# A nanobody against a helix-turn-helix DNA binding domain protein

The target is a helix-turn-helix DNA binding domain protein, possibly represented here by just one domain.

Target sequence: MSVKITTDIAELDIEEFEFLIRSGETVEQAVHRMGMSARTIARRYEYLGRSCPPGLYWLCSGTYRKRRTA

Starting nanobody: QVQLVESGGGLAKPGGSLRLSCVATGTLSSRYIMGWYRQAPGKDRELVAEIIGRSITKYADSVKGRFTISRDDAKNAVYLQMSDLKSEDTAVYYCNIRQYVYRGGYYTAQTYWGQGTRVTVSS

Modelled complex:
Amino acid sequence: MSVKITTDIAELDIEEFEFLIRSGETVEQAVHRMGMSARTIARRYEYLGRSCPPGLYWLCSGTYRKRRTA
Amino acid sequence: QVQLVESGGGLAKPGGSLRLSCVATGTLSSRYIMGWYRQAPGKDRELVAEIIGRSITKYADSVKGRFTISRDDAKNAVYLQMSDLKSEDTAVYYCNIRQYVYRGGYYTAQTYWGQGTRVTVSS
Repeated sequence: MSVKITTDIAELDIEEFEFLIRSGETVEQAVHRMGMSARTIARRYEYLGRSCPPGLYWLCSGTYRKRRTA
Repeated sequence: QVQLVESGGGLAKPGGSLRLSCVATGTLSSRYIMGWYRQAPGKDRELVAEIIGRSITKYADSVKGRFTISRDDAKNAVYLQMSDLKSEDTAVYYCNIRQYVYRGGYYTAQTYWGQGTRVTVSS
């Protein structure tokens, strides 16, 4: 059944991504395994209003914008 | 195909404790949310607690500090430890699992419910 993104789904995606990173995978390896792109995961952090982790900073406008303007 | 079996319900006194168990049969995907819902007579089913993925827990305000959700991946099980029970906790409790697959820009979801286990809190 097709469903739209929700808070719970975004949290689930981020939890899986962070698990893979802690297990030693690169960002590219982790997102590939998840069937996603780095941009897609970055959008999940933004959806939740969270700062992106290292390795995704360049894709997260809030983090990128703060760094540039601060 | 996933089947859910709840157990651990029963009669408790106010201030007492119960532990609900839910065991899933079958194979779960890597991305799922496990939870407990409850439904009292004449009321809508409501979320009690959920665990998102491996570690993210959420609780209804009415049960925070009294209930703890946990999971055991080796047993494909989710638990609800209920302490300091109140008459307002009287309900049928349902185990729930939601699995998600992301593909081609879309999520697909599979949702499973248990048969329910009754919890009665009375003096």

The site combines an acidic helical stretch (D8, E11, D13, E15, E16), nonpolar residues (V3, I5, I9, L12, F19, M34, M36) and the loop at the target's N-terminus. Numbering is sequential along each chain and follows no antibody scheme.

All structures and outcomes here are computed rather than measured, and real binding may differ. Every edit is in the binder, and each mutant is made from the incumbent, the best design so far.

## Mutant 1

R31K+G53Y+Y107F is predicted to bind far less tightly than the incumbent, here the starting design. No reliable pose emerges. In CDR1, R31 had formed a salt bridge with target D13, and in CDR3, Y107 had hydrogen bonded to target D13 and R44. Phenylalanine lacks the hydroxyl for such bonds, although the shorter lysine or the bulk added at CDR2's G53 could also be responsible.

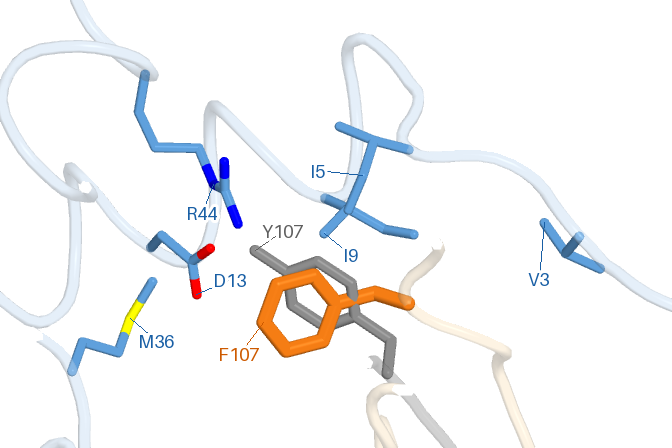
Y107F is shown with target V3, I5, I9, D13, M36 and R44, with the old side chain gray, the new one orange and target residues blue. These views use one predicted model apiece and draw its polar contacts as dashes; the description keeps to bonds found in a majority of the models.

## Mutant 2

For G53K+Y106N+Y107P, computed binding is far weaker than the incumbent's. The model cannot place this mutant with confidence. Binder Y106 only grazed target S2, but Y107 lay against target I5, I9 and M36 and paired its backbone with V3. Proline has neither the aromatic ring nor a backbone NH, making it a plausible culprit.

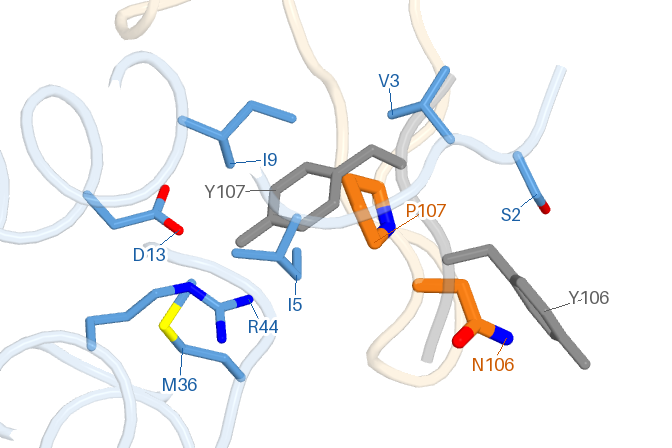
Y107P and Y106N are shown with target S2, V3, I5, I9, D13, M36 and R44.

## Mutant 3

Against the incumbent, S30T+V101W+Y102F wins on predicted affinity, and its edits are carried forward. The contacts do little to explain why. Binder T30 brushes target E16 as serine did, and position 101 has no lasting target contact before or after. F102 keeps tyrosine's contacts with target M36 and T40; a less polar ring may suit the methionine, but no edit is isolated.

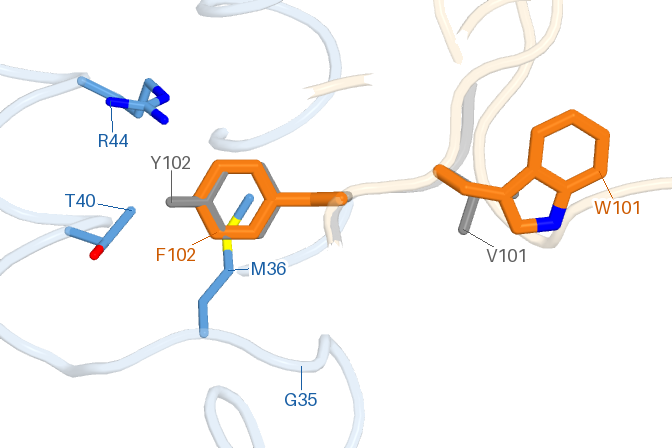
Y102F and V101W are shown with target G35, M36, T40 and R44.

## Mutant 4

S55R+I56R+K58M is predicted to bind more tightly than the incumbent, and replaces it. In CDR2, R55 turns serine's hydrogen bond to target E15 into a salt bridge and keeps the backbone bond, though it approaches the like-charged target R22. R56, whose isoleucine rested against target E11 and E15, takes over the salt bridges to D8 and E11 from K58. M58 has no persistent contact.

Elsewhere, binder T30 settles against target E16, and binder E50 no longer sits near the like-charged target D8. Binder R31 and I52 lose packing with target M34 and E11, respectively. Better charge pairing along the acidic helix probably outweighs these losses.

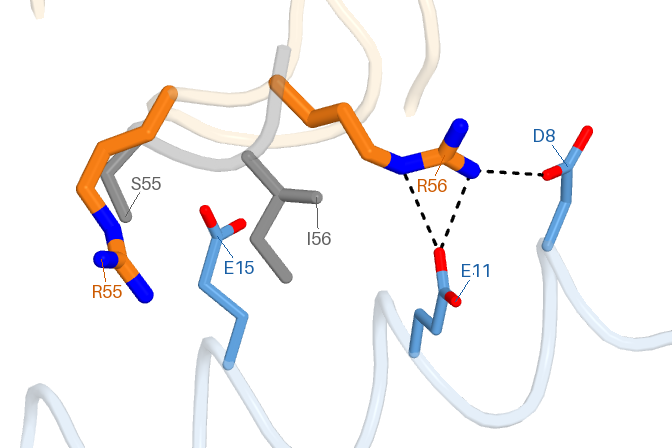
I56R and S55R are shown with target D8, E11 and E15.

## Mutant 5

With Y32W+I52V+G53K, modelled binding falls far below the incumbent's, and no dependable complex forms. All three binder positions lay by target L12: I52 against it, Y32 and G53 at its fringe. Valine may reach it poorly, while tryptophan and lysine may crowd the helix.

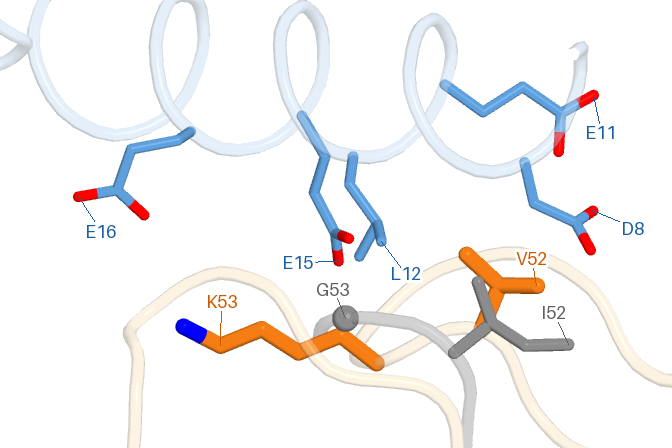
G53K and I52V are shown with target D8, E11, L12, E15 and E16.

## Mutant 6

Against the incumbent, T30K+G53N+T108H loses heavily on predicted affinity. Its placement is uncertain. Binder T30 had touched target E16, and T108 target M1. G53 lay just beside target L12 and E15, where even asparagine may be too large, or may disfavor a turn that glycine allows.

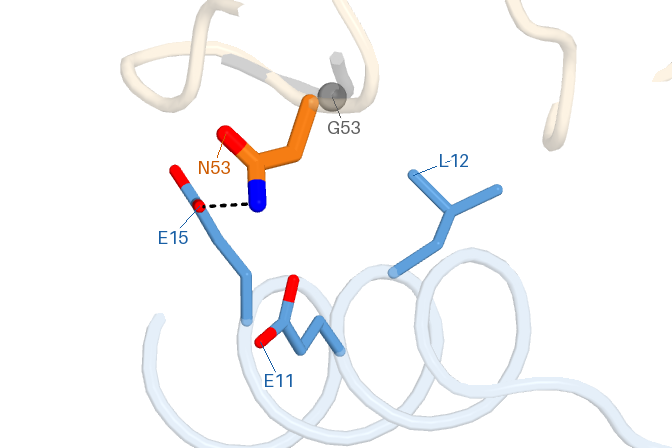
G53N is shown with target E11, L12 and E15.

## Mutant 7

T30S+R56I+F102Y, which restores three starting residues, is predicted to bind less tightly than the incumbent. Binder S30 only skims target E16, and Y102 meets target G35 and M36 instead of M36 and T40. I56 touches target E11 but cannot form salt bridges with it or D8, and K58 is no longer there to supply them.

Binder R98 picks up a salt bridge to target D8 and R31 gains packing with target D13, but binder E50 again approaches D8. Poorer charge pairing is a likely, though not isolated, cause.

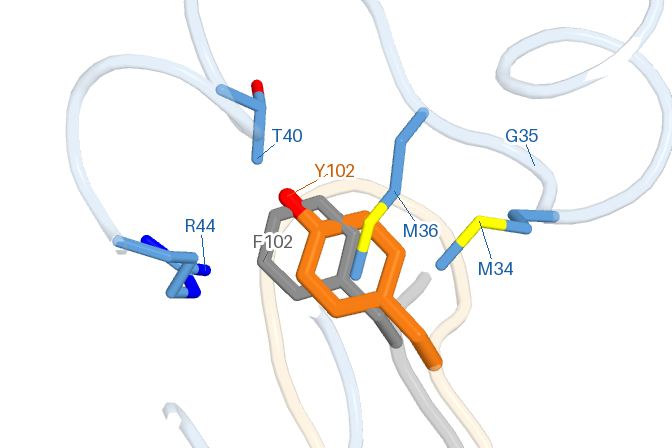
F102Y is shown with target M34, G35, M36, T40 and R44.

## Mutant 8

Computed binding for Y100M+F102Y+Y107R is far weaker than for the incumbent, with no trustworthy pose. Binder Y100 had covered target I9 and L12, and methionine lacks its flat face. R107 would bring charge to a largely nonpolar patch near target R44. Y102 is less suspect, since earlier designs dock with it.

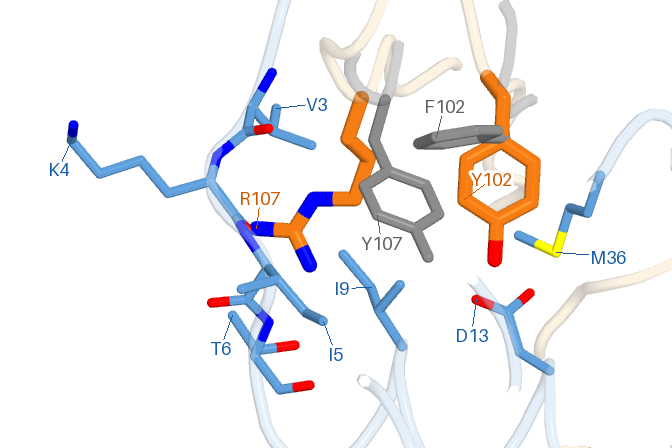
Y107R and F102Y, laid onto the earlier design's pose, are shown with target V3, I5, I9, D13 and M36.

## Mutant 9

Against the incumbent, R31F+G53E+A109W suffers a large loss in predicted affinity. The model finds no convincing fit. Phenylalanine cannot replace R31's salt bridge to target D13, and E53 would put an acid near target E15. Tryptophan may also disturb the backbone pairing of binder A109 with target M1.

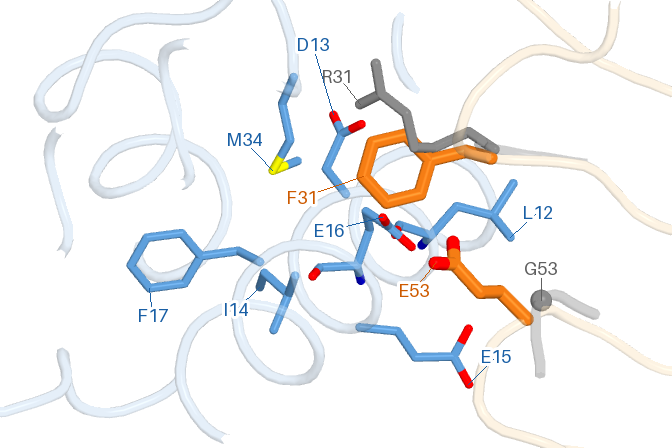
R31F and G53E, laid onto the earlier design's pose, are shown with target L12, D13, E15, E16 and M34.

## Mutant 10

I33V+G53R+R54I is expected to bind far less tightly than the incumbent, and its docking is unresolved. Binder I33 had touched target D8 and L12. R54 had lain along target E15 and F19 while forming a salt bridge with E16. Moving the arginine one position earlier keeps the net charge but apparently not the fit.

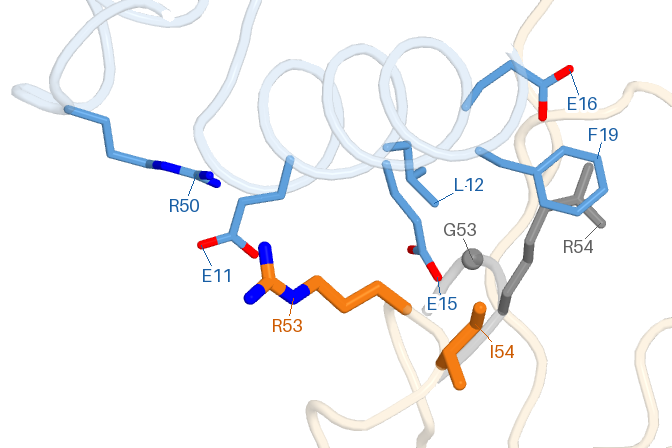
R54I and G53R are shown with target E11, L12, E15, E16 and F19.

## Mutant 11

For G53N+Y100W+Y107K, modelled binding is much weaker than the incumbent's. No pose is credible. Tryptophan keeps an aromatic face for target I9 and L12 but may be too broad, while lysine gives up Y107's ring against target I5 and M36. The accompanying G53N further obscures the cause.

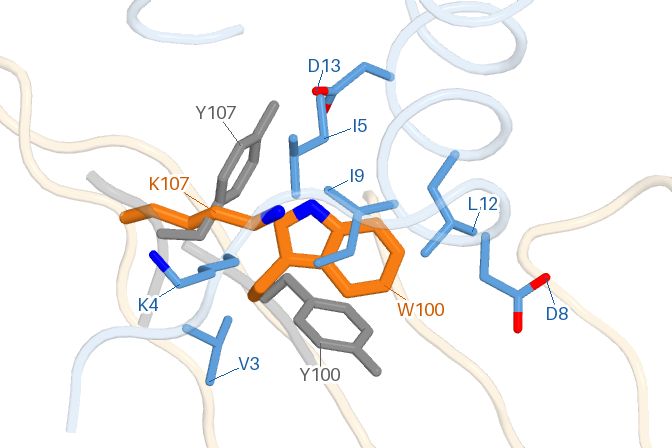
Y107K and Y100W, laid onto the earlier design's pose, are shown with target V3, I5, D8, I9, L12 and D13.

## Mutant 12

Against the incumbent, R54Y+R55K+Y100Q loses by a wide margin on predicted affinity. The complex is poorly defined. Lysine could in principle retain R55's pairing with target E15, but tyrosine removes the charge facing target E16, and glutamine offers a polar amide to the nonpolar target I9 and L12.

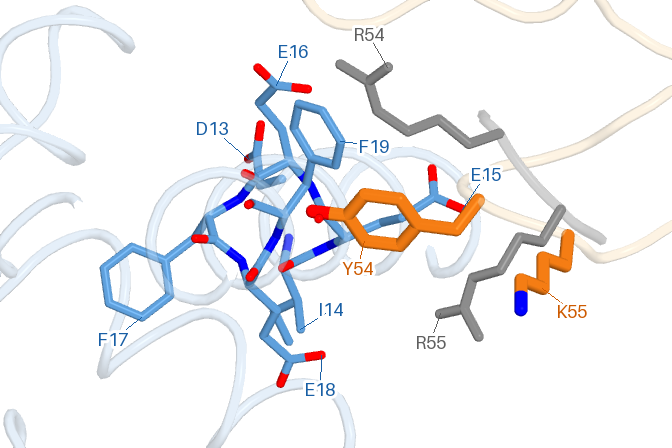
R54Y and R55K, laid onto the earlier design's pose, are shown with target D13, E15, E16 and F19.

## Mutant 13

I52T+F102Y+A109V is predicted to bind far less tightly than the incumbent, and yields no reliable structure. Since Y102 is compatible with docking in other designs, suspicion falls on its companions. Threonine shortens the side chain facing target L12 and makes it polar, and branched valine may crowd A109's place beside target M1 and V3.

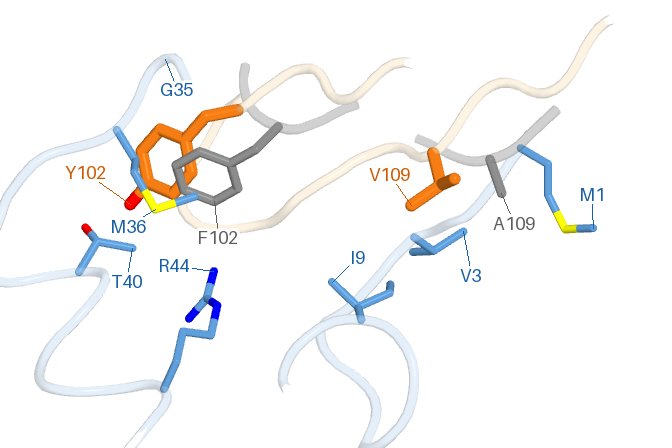
F102Y and A109V are shown with target M1, V3, I9, G35, M36, T40 and R44.

## Mutant 14

With R31K+R56Y+T108V, computed binding drops far below the incumbent's, and the pose is in doubt. Lysine keeps the charge but may not both pair with target D13 and reach the M34 backbone, as R31 did. Tyrosine forfeits R56's salt bridges to target D8 and E11, and valine removes a hydroxyl beside target M1.

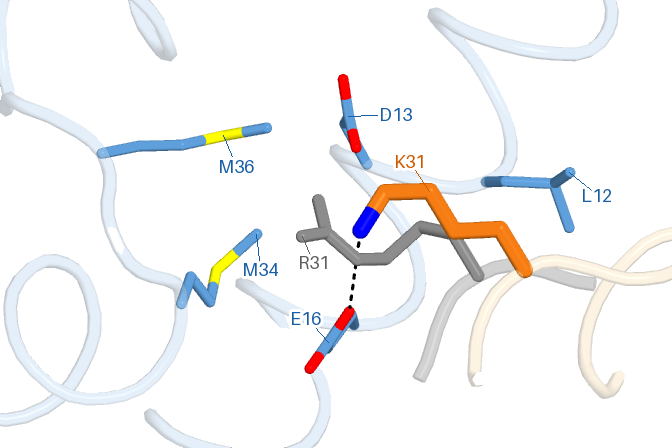
R31K is shown with target L12, D13, E16, M34 and M36.

## Mutant 15

Against the incumbent, R54L+R56K+Y107A loses badly on predicted affinity. The model settles on no clear arrangement. Lysine preserves the charge facing target D8 and E11, but leucine cannot pair with target E16. Alanine strips away the ring that spanned target I5, I9 and M36, probably a major cost.

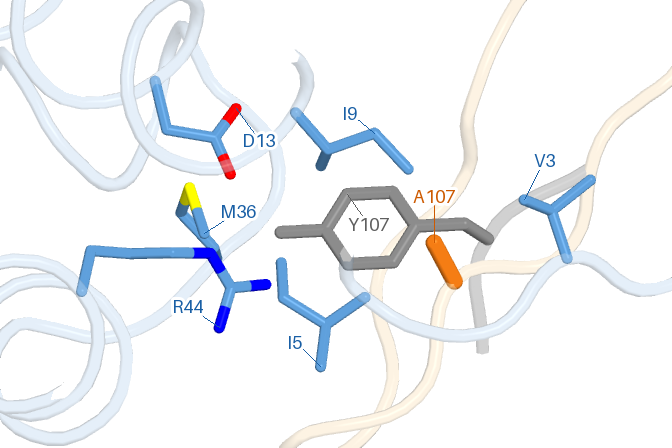
Y107A is shown with target V3, I5, I9, D13, M36 and R44.

## Mutant 16

I52N+R54I+Y100I is expected to bind much less tightly than the incumbent, with no secure placement. Binder I52 and Y100 had both covered target L12, and their polar or smaller replacements may leave it poorly buried. Isoleucine at 54 again removes the charge that paired with target E16.

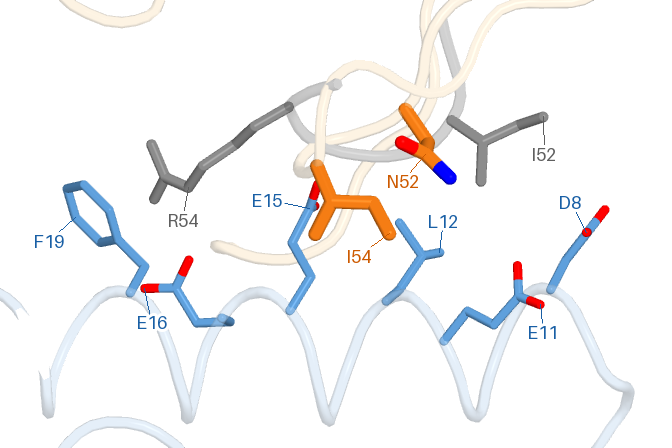
R54I and I52N, laid onto the earlier design's pose, are shown with target D8, E11, L12, E15, E16 and F19.

## Mutant 17

For R31V+I52L+G53D, modelled binding is far weaker than the incumbent's, and no firm pose results. Leucine changes only the shape of the side chain facing target L12. Removing the positive partner of target D13 while adding an acid near target E15 seems more damaging on so negative a surface.

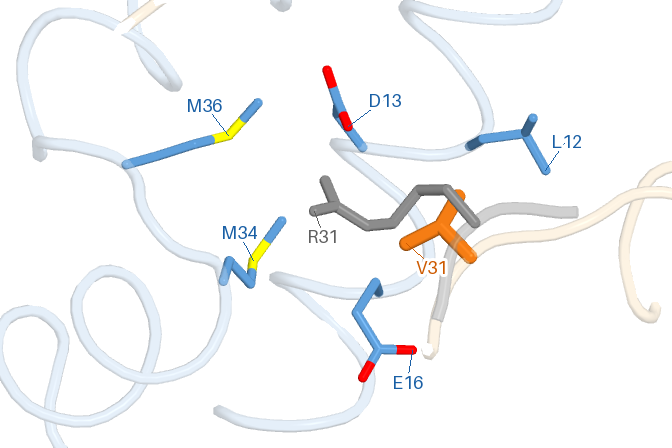
R31V, laid onto the earlier design's pose, is shown with target L12, D13, E16, M34 and M36.

## Mutant 18

Against the incumbent, R31F+F102W+Y107R loses greatly on predicted affinity. Its binding geometry is undetermined. Binder R31 and Y107 had both bonded to target D13, and trading their basic and aromatic characters apparently does not preserve that network. Tryptophan also enlarges the ring facing target M36 and T40.

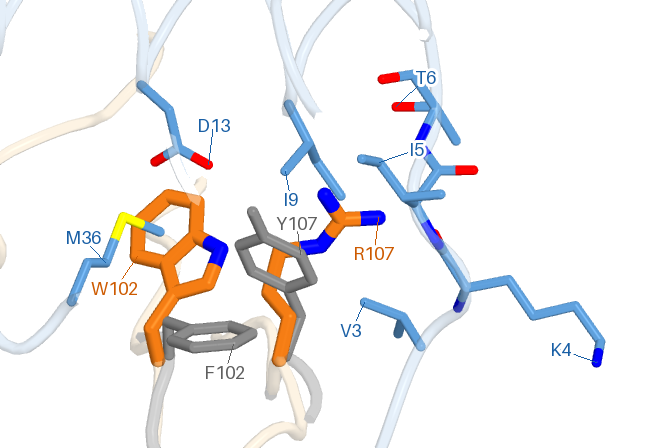
Y107R and F102W, laid onto the earlier design's pose, are shown with target V3, I5, I9, D13 and M36.

## Mutant 19

I33Y+R56N+A109F is predicted to bind far less tightly than the incumbent, and cannot be docked with confidence. Asparagine removes the charge serving target D8 and E11. The new rings may be too bulky where binder I33 met target D8 and L12, and where A109 met target V3.

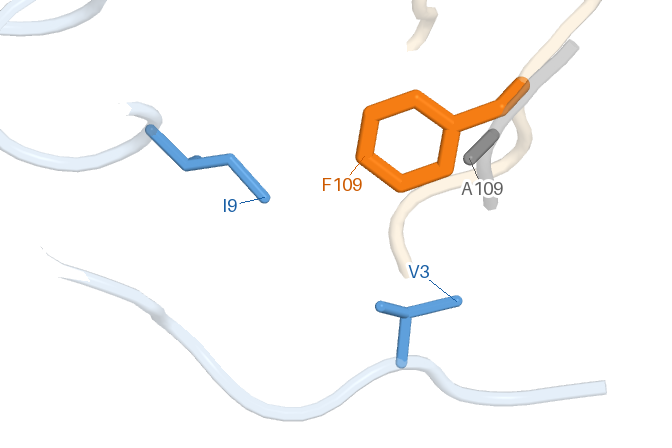
A109F is shown with target V3 and I9.

## What the target wants

The best design overall is mutant 4, which carries S30T+S55R+I56R+K58M+V101W+Y102F. It is predicted to bind more tightly than the starting nanobody, with moderate confidence in the interface.

Final sequence: QVQLVESGGGLAKPGGSLRLSCVATGTLSTRYIMGWYRQAPGKDRELVAEIIGRRRTMYADSVKGRFTISRDDAKNAVYLQMSDLKSEDTAVYYCNIRQYWFRGGYYTAQTYWGQGTRVTVSS

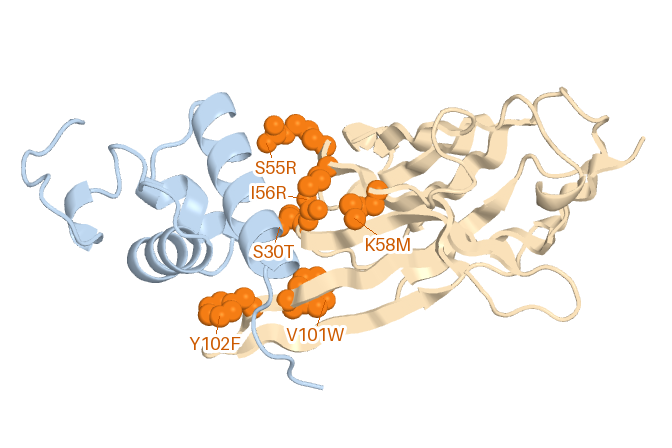
The whole final complex is shown with the target pale blue, the binder pale orange and side chains that differ from the start as orange spheres.

The predictions favor arginines along the acidic helix: binder R31 for target D13, R54 for E16, R55 for E15, and R56 for D8 and E11. They also favor nonpolar cover for target L12 and I9, supplied by binder I33, I52 and Y100. In CDR3, they favor phenylalanine at 102 against target M36 and T40, and tyrosine at 107, which combines broad packing with hydrogen bonds to target D13 and R44. The backbones of binder Y107 and A109 hold the target's N-terminal loop.

The predictions argue against adding a side chain at binder G53, enlarging A109, removing positive charge from the acidic helix, or replacing R31, I52, R54, Y100 or Y107, even conservatively. Because every mutant combines several edits, these preferences are inferred from recurring patterns, and none is established for a single position.